# Fitting a helical minibinder to a DUF6795 domain

This site on a DUF6795 domain-containing protein from Pseudoalteromonas ruthenica mixes greasy strands with charged side chains and exposed loop backbone. A binder has to cover the nonpolar surface without stranding polar groups. All structures and binding outcomes here come from computation, not measurement.

Target: MFGIFKKHTVQLSPEVYGQVQHNGDALAHMTIHRDISYGDVYSDSVTTDEQGRFHFEEKNIESSKPGNMFDNEGIAQAIYVIVDDKKYTLWGTLIGQVEGNDIVAAKLKDLHCDIGREEKIYDFEFKDVPGRYQTIYGVCNLD

Starting binder, 78 residues: NLHFLYRMLQRLEKNVDNMDDDDKKEYKEALKEAYELYDEMEENEDDMDSEEYRELFKAMNQDFQKLQALIRKNRKKQ

Each variant edits the template, the best binder so far, and is compared with it.

## Arg72 to Trp

If Arg72 becomes Trp, the binder is predicted to bind about equally well. This helix 3 position keeps touching the target's Tyr133 and adds its Glu125 and Gly131, but the pose shifts and binder Asn61 leaves target Leu94. The template stays.

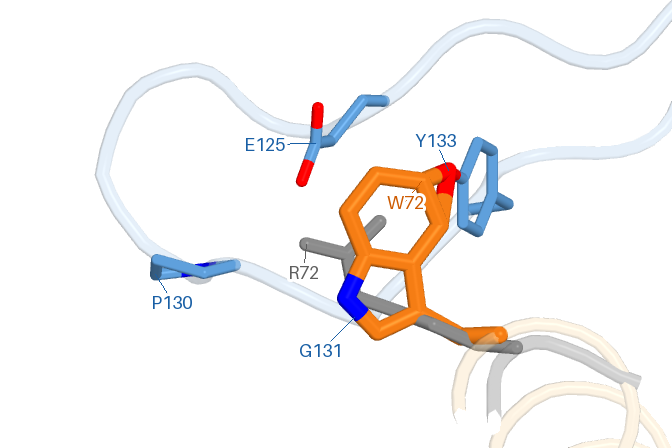
Arg72 to Trp, old side chain gray and new orange, with target Glu125, Gly131 and Tyr133 in blue. Throughout, dashed lines are the polar contacts of just the one model drawn; only those that persist from model to model count as bonds in the text.

## Leu2 to Glu, Phe4 to Met, Ser50 to Tyr

Applied together, these edits are predicted to be detrimental, and no reliable pose emerges. Leu2 and Ser50 contribute little contact, whereas Phe4, in helix 1, rests on the target's Ala78, Gly92 and Thr93. Losing that flat ring is a plausible, unisolated cause.

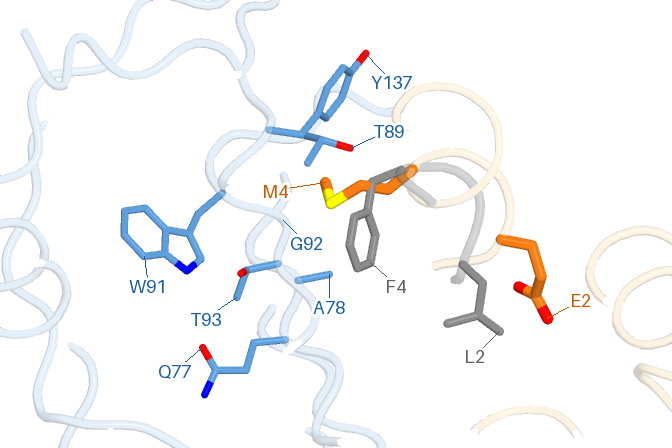
Phe4 to Met and Leu2 to Glu on the template's pose, near target Ala78, Gly92 and Thr93.

## Asn1 to Asp, Phe64 to Tyr, Arg75 to Lys

Introduced together, these edits are a neutral change for predicted binding, although the pose moves. Tyr64 lies against the target's Leu94 as Phe did, suggesting room for a hydroxyl. Positions 1 and 75 remain marginal, and the template stays.

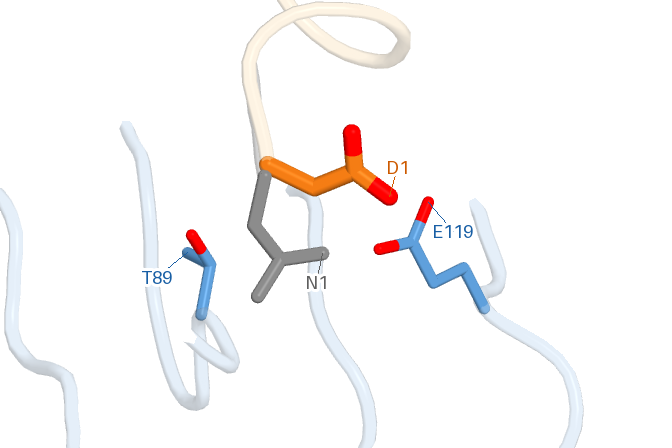
Asn1 to Asp, with the old binder on the new pose and target Thr89 and Glu119.

## Arg11 to Tyr, Phe57 to Tyr, Arg72 to Thr

If these edits are made, the binder is expected to bind worse, with no dependable pose. Phe57, in helix 3, covers the target's Gly74, Ile75, Ala76 and Leu94, where a hydroxyl may lack a partner. The other edits could also contribute.

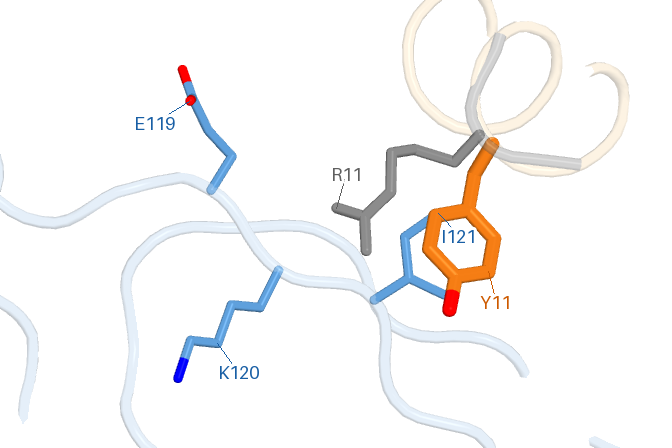
Arg11 to Tyr on the template's pose, near target Glu119, Lys120 and Ile121.

## Arg11 to His

Applied alone, Arg11 to His is predicted to be beneficial. Arg only grazes the target's Glu119 and Ile121 from helix 1, while His settles against Ile121. A compact ring probably suits that nonpolar neighbor better than a long, charged chain. This becomes the template.

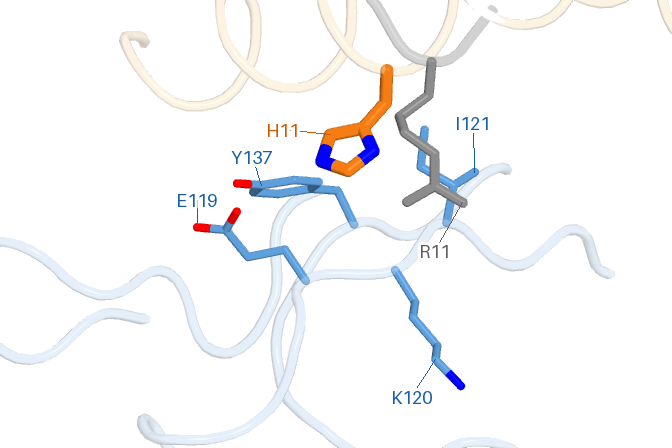
Arg11 to His, with target Glu119, Ile121 and Tyr137.

## Tyr53 to Gln, Arg54 to Ala, Lys58 to Arg

Introduced together, these helix 3 edits are a large improvement for predicted binding. Gln53 hydrogen bonds to the backbone of target Gly39, which Tyr only brushed. Ala54 removes a positive charge near the target's Lys65, likely easing repulsion, and Arg58 leans on its Asn72.

Elsewhere, binder Met60 reaches target Leu94 and binder Gln65 bonds to the target's Tyr133 backbone, while binder Asn61 and Arg72 lose backbone hydrogen bonds. Credit cannot be divided, and all three edits enter the template.

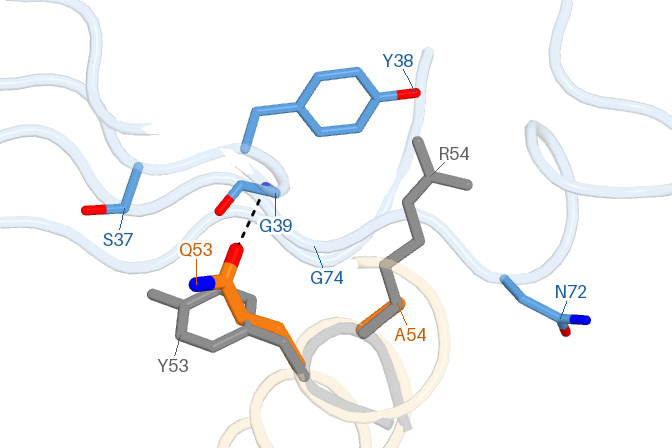
Arg54 to Ala and Tyr53 to Gln, with the old binder on the new pose and target Gly39, Asn72 and Gly74.

## His3 to Asp, Met8 to Asp, Phe57 to Tyr

If these edits are made, the binder is predicted to bind far worse, in a different pose. Met8, in helix 1, lies on the target's Thr135 and Tyr137; Asp8 instead meets its Leu94 and Ile95 backbone. Tyr57 loses Phe's whole patch, and position 3 stays unengaged. Added polarity at two packing positions probably hurts.

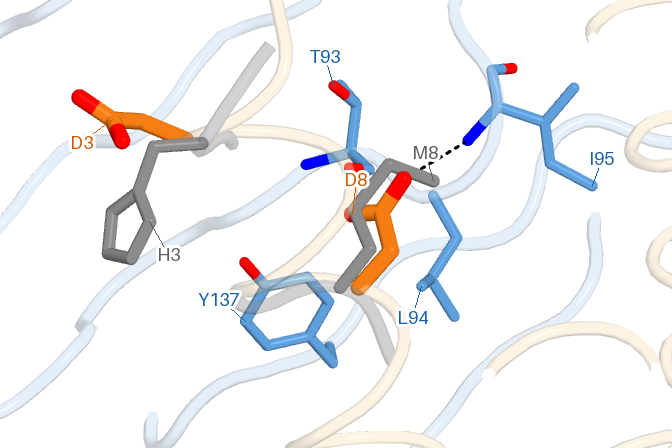
Met8 to Asp and His3 to Asp, with the old binder on the new pose and target Leu94, Ile95 and Tyr137.

## Met8 to Asp, Asp49 to Asn, Arg72 to Thr

Applied together, these edits are predicted to be strongly detrimental. The pose again differs, with Asp8 at the target's Leu94 and Ile95. In this template Arg72 forms a salt bridge with target Asp123, which Thr cannot supply. Loop position 49 has no lasting contact either way.

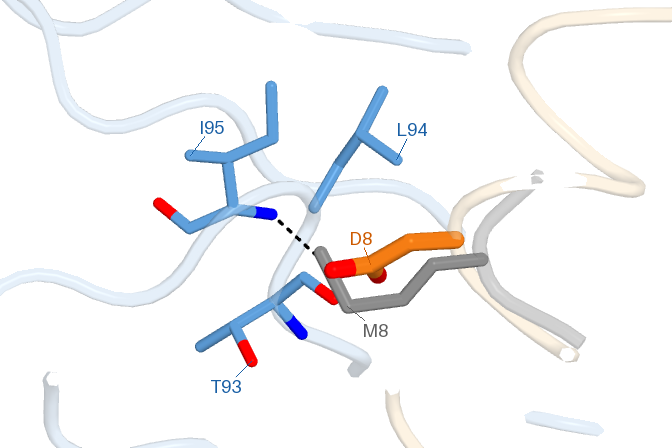
Met8 to Asp, with the old binder on the new pose and target Thr93, Leu94 and Ile95.

## Glu29 to Ala, Asn61 to Val, Arg72 to Thr

Introduced together, these edits are a large setback for predicted binding. Val61 sits more snugly than Asn on the target's Leu94 and Gly96, and position 29, in helix 2, stays clear. However, Thr72 loses the bridge to target Asp123, and Gln53 loses its backbone bond. Binder Arg75 takes over the bridge, apparently without compensating.

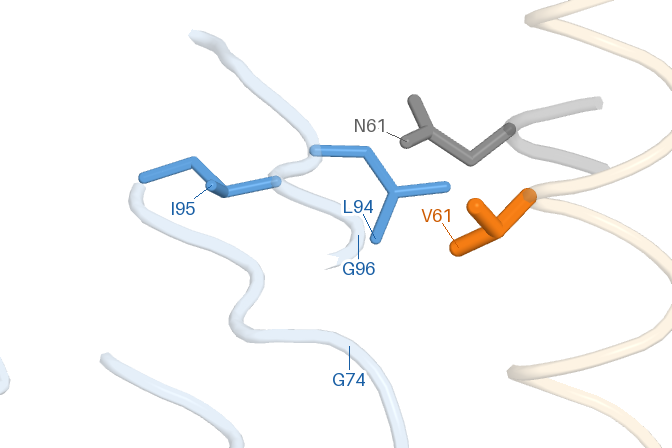
Asn61 to Val, with target Leu94, Ile95 and Gly96.

## Leu12 to Phe, Gln65 to Trp, Gln68 to Tyr

If these edits are made, the binder is expected to bind far worse, and its placement becomes uncertain. Leu12 touches the target's Ile121, while Gln65 and Gln68 hydrogen bond to its Tyr133 backbone and Asp123. Bulky rings may crowd this area and disrupt those bonds.

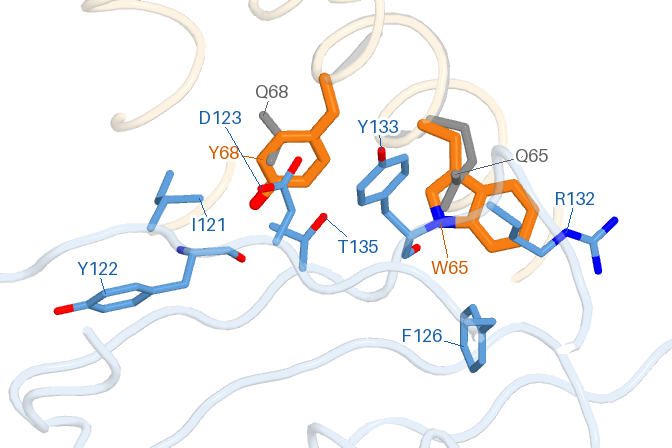
Gln65 to Trp and Gln68 to Tyr on the template's pose, near target Asp123, Tyr133 and Thr135.

## Gln68 to Glu

Applied alone, Gln68 to Glu is predicted to be strongly detrimental, leaving no credible pose. The shape hardly changes, but an amide that can donate a hydrogen bond to target Asp123 becomes a carboxylate, which likely repels it.

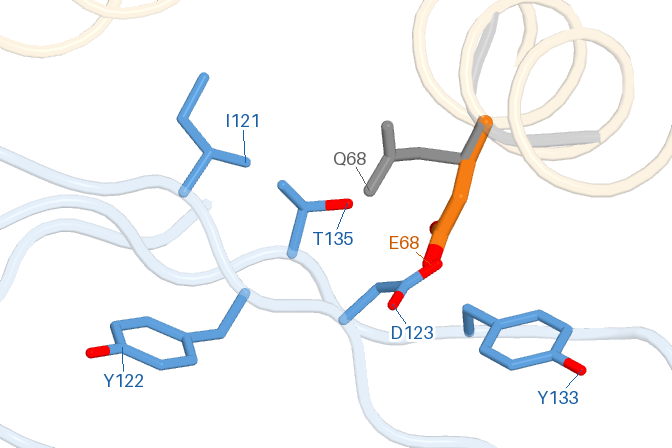
Gln68 to Glu on the template's pose, near target Asp123, Tyr133 and Thr135.

## Leu12 to Ser, Lys14 to Gln, Arg72 to Tyr

Introduced together, these edits are a large setback for predicted binding, without a settled pose. Ser12 offers little nonpolar surface to the target's Ile121, and Tyr72 has no charge for its Asp123. Lys14 only skims target Glu118, so probably matters less.

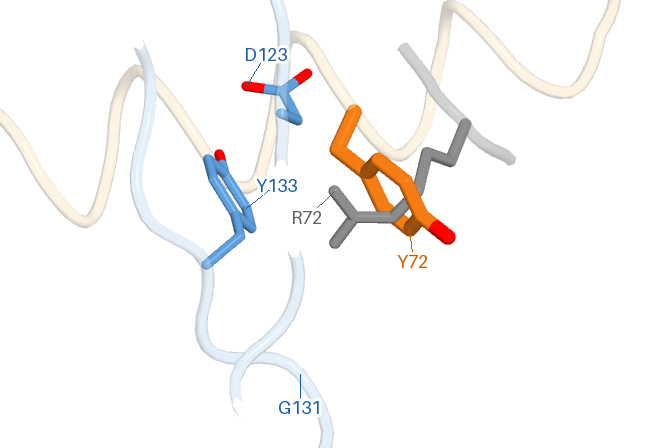
Arg72 to Tyr, with target Asp123, Gly131 and Tyr133.

## Met60 to Glu, Gln68 to Asn, Arg72 to Met

If these edits are made, the binder is predicted to bind far worse. Glu60 puts a charge against the target's Leu94. The shorter Asn68 touches target Tyr133 instead of Asp123, and Met72 disengages, so both links to Asp123 disappear. Gln53 also loses its backbone bond.

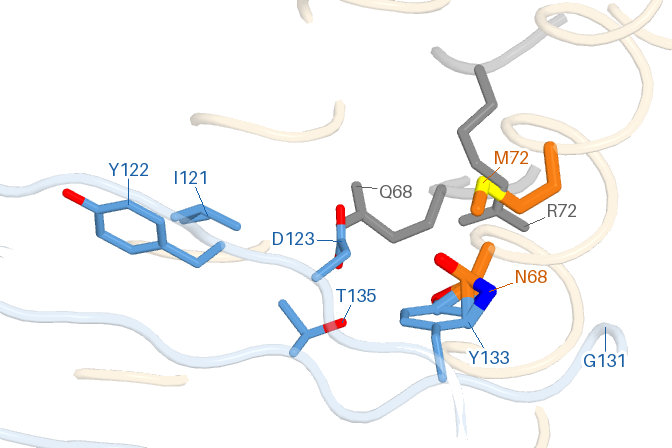
Gln68 to Asn and Arg72 to Met, with target Asp123, Gly131 and Tyr133.

## Arg72 to Thr

Applied alone, Arg72 to Thr is predicted to be strongly detrimental. Thr trades the target's Asp123 and Tyr133 for a hydrogen bond to its Gly131 backbone. Binder Met8, Leu12 and Gln53 lose contacts too, despite gains elsewhere.

This edit could therefore explain the other losses with Thr72 on this template. Trp may have been tolerated because the starting Arg72 had no salt bridge to lose.

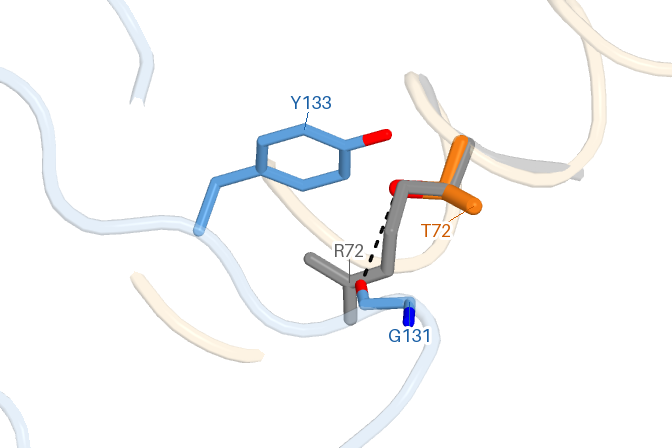
Arg72 to Thr, with the old binder on the new pose and target Gly131 and Tyr133.

## His3 to Asp, Asp49 to Asn, Asn61 to Val

Introduced together, these edits are an improvement for predicted binding. Asp3 gains a salt bridge to the target's Lys87, Val61 firms up Asn's faint contact with its Leu94, Ile95 and Gly96, and Asn49 stays clear. Each appeared earlier in a losing variant, probably outweighed by its companions. None is isolated, and all join the template.

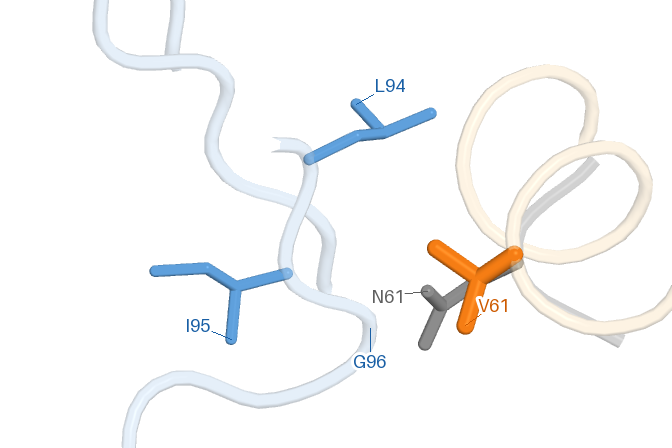
Asn61 to Val, with target Leu94, Ile95 and Gly96.

## Met48 to Pro

If Met48 becomes Pro, the binder is expected to bind far worse. Met has no stable target contact, and Pro just grazes target Val41. Yet the pose shifts, parting binder Gln53 from target Gly39 and binder Met60 from target Leu94. Proline may constrain the loop leading into helix 3.

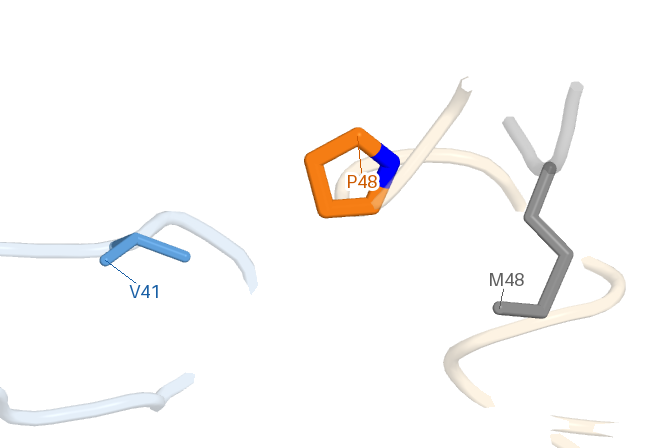
Met48 to Pro, with the old binder on the new pose and target Val41.

## The resulting binder

The best design carries Asp3, His11, Asn49, Gln53, Ala54, Arg58 and Val61. It is predicted to bind far better than the start, with a confidently modelled interface.

Final binder: NLDFLYRMLQHLEKNVDNMDDDDKKEYKEALKEAYELYDEMEENEDDMNSEEQAELFRAMVQDFQKLQALIRKNRKKQ

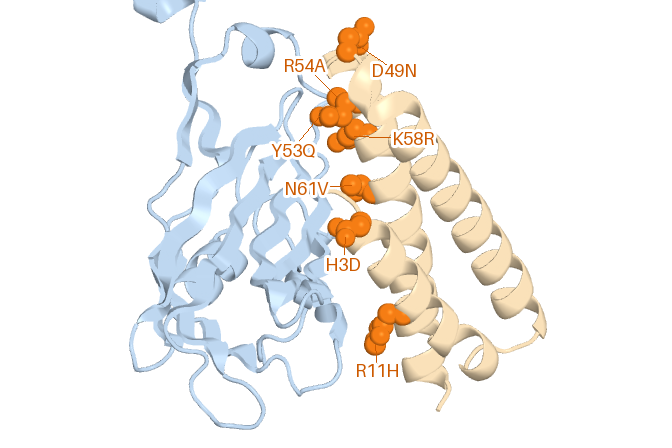
The final complex, target pale blue and binder pale orange, with changed side chains as orange spheres.

## What this target wants

The predictions favor a nonpolar center, with binder Leu5, Phe57, Met60, Val61 and Phe64 around the target's Leu94. From helix 1, Phe4 covers target Ala78, Gly92 and Thr93, while Met8, His11 and Leu12 gather around target Ile121.

Around this they favor matched polar partners. The clearest are a neutral donor, Gln68, and a positive Arg72, both facing target Asp123. Grouped edits also support an acid at binder position 3 for target Lys87, Gln53 for the target's Gly39 backbone, and a small, uncharged residue at binder position 54.

On the binder, the predictions argue against Glu68, Thr72 and Pro48, each tested alone. Acids at 8 or 60, Tyr57 and replacements for Leu12 also look unfavorable, though only in combination with other edits.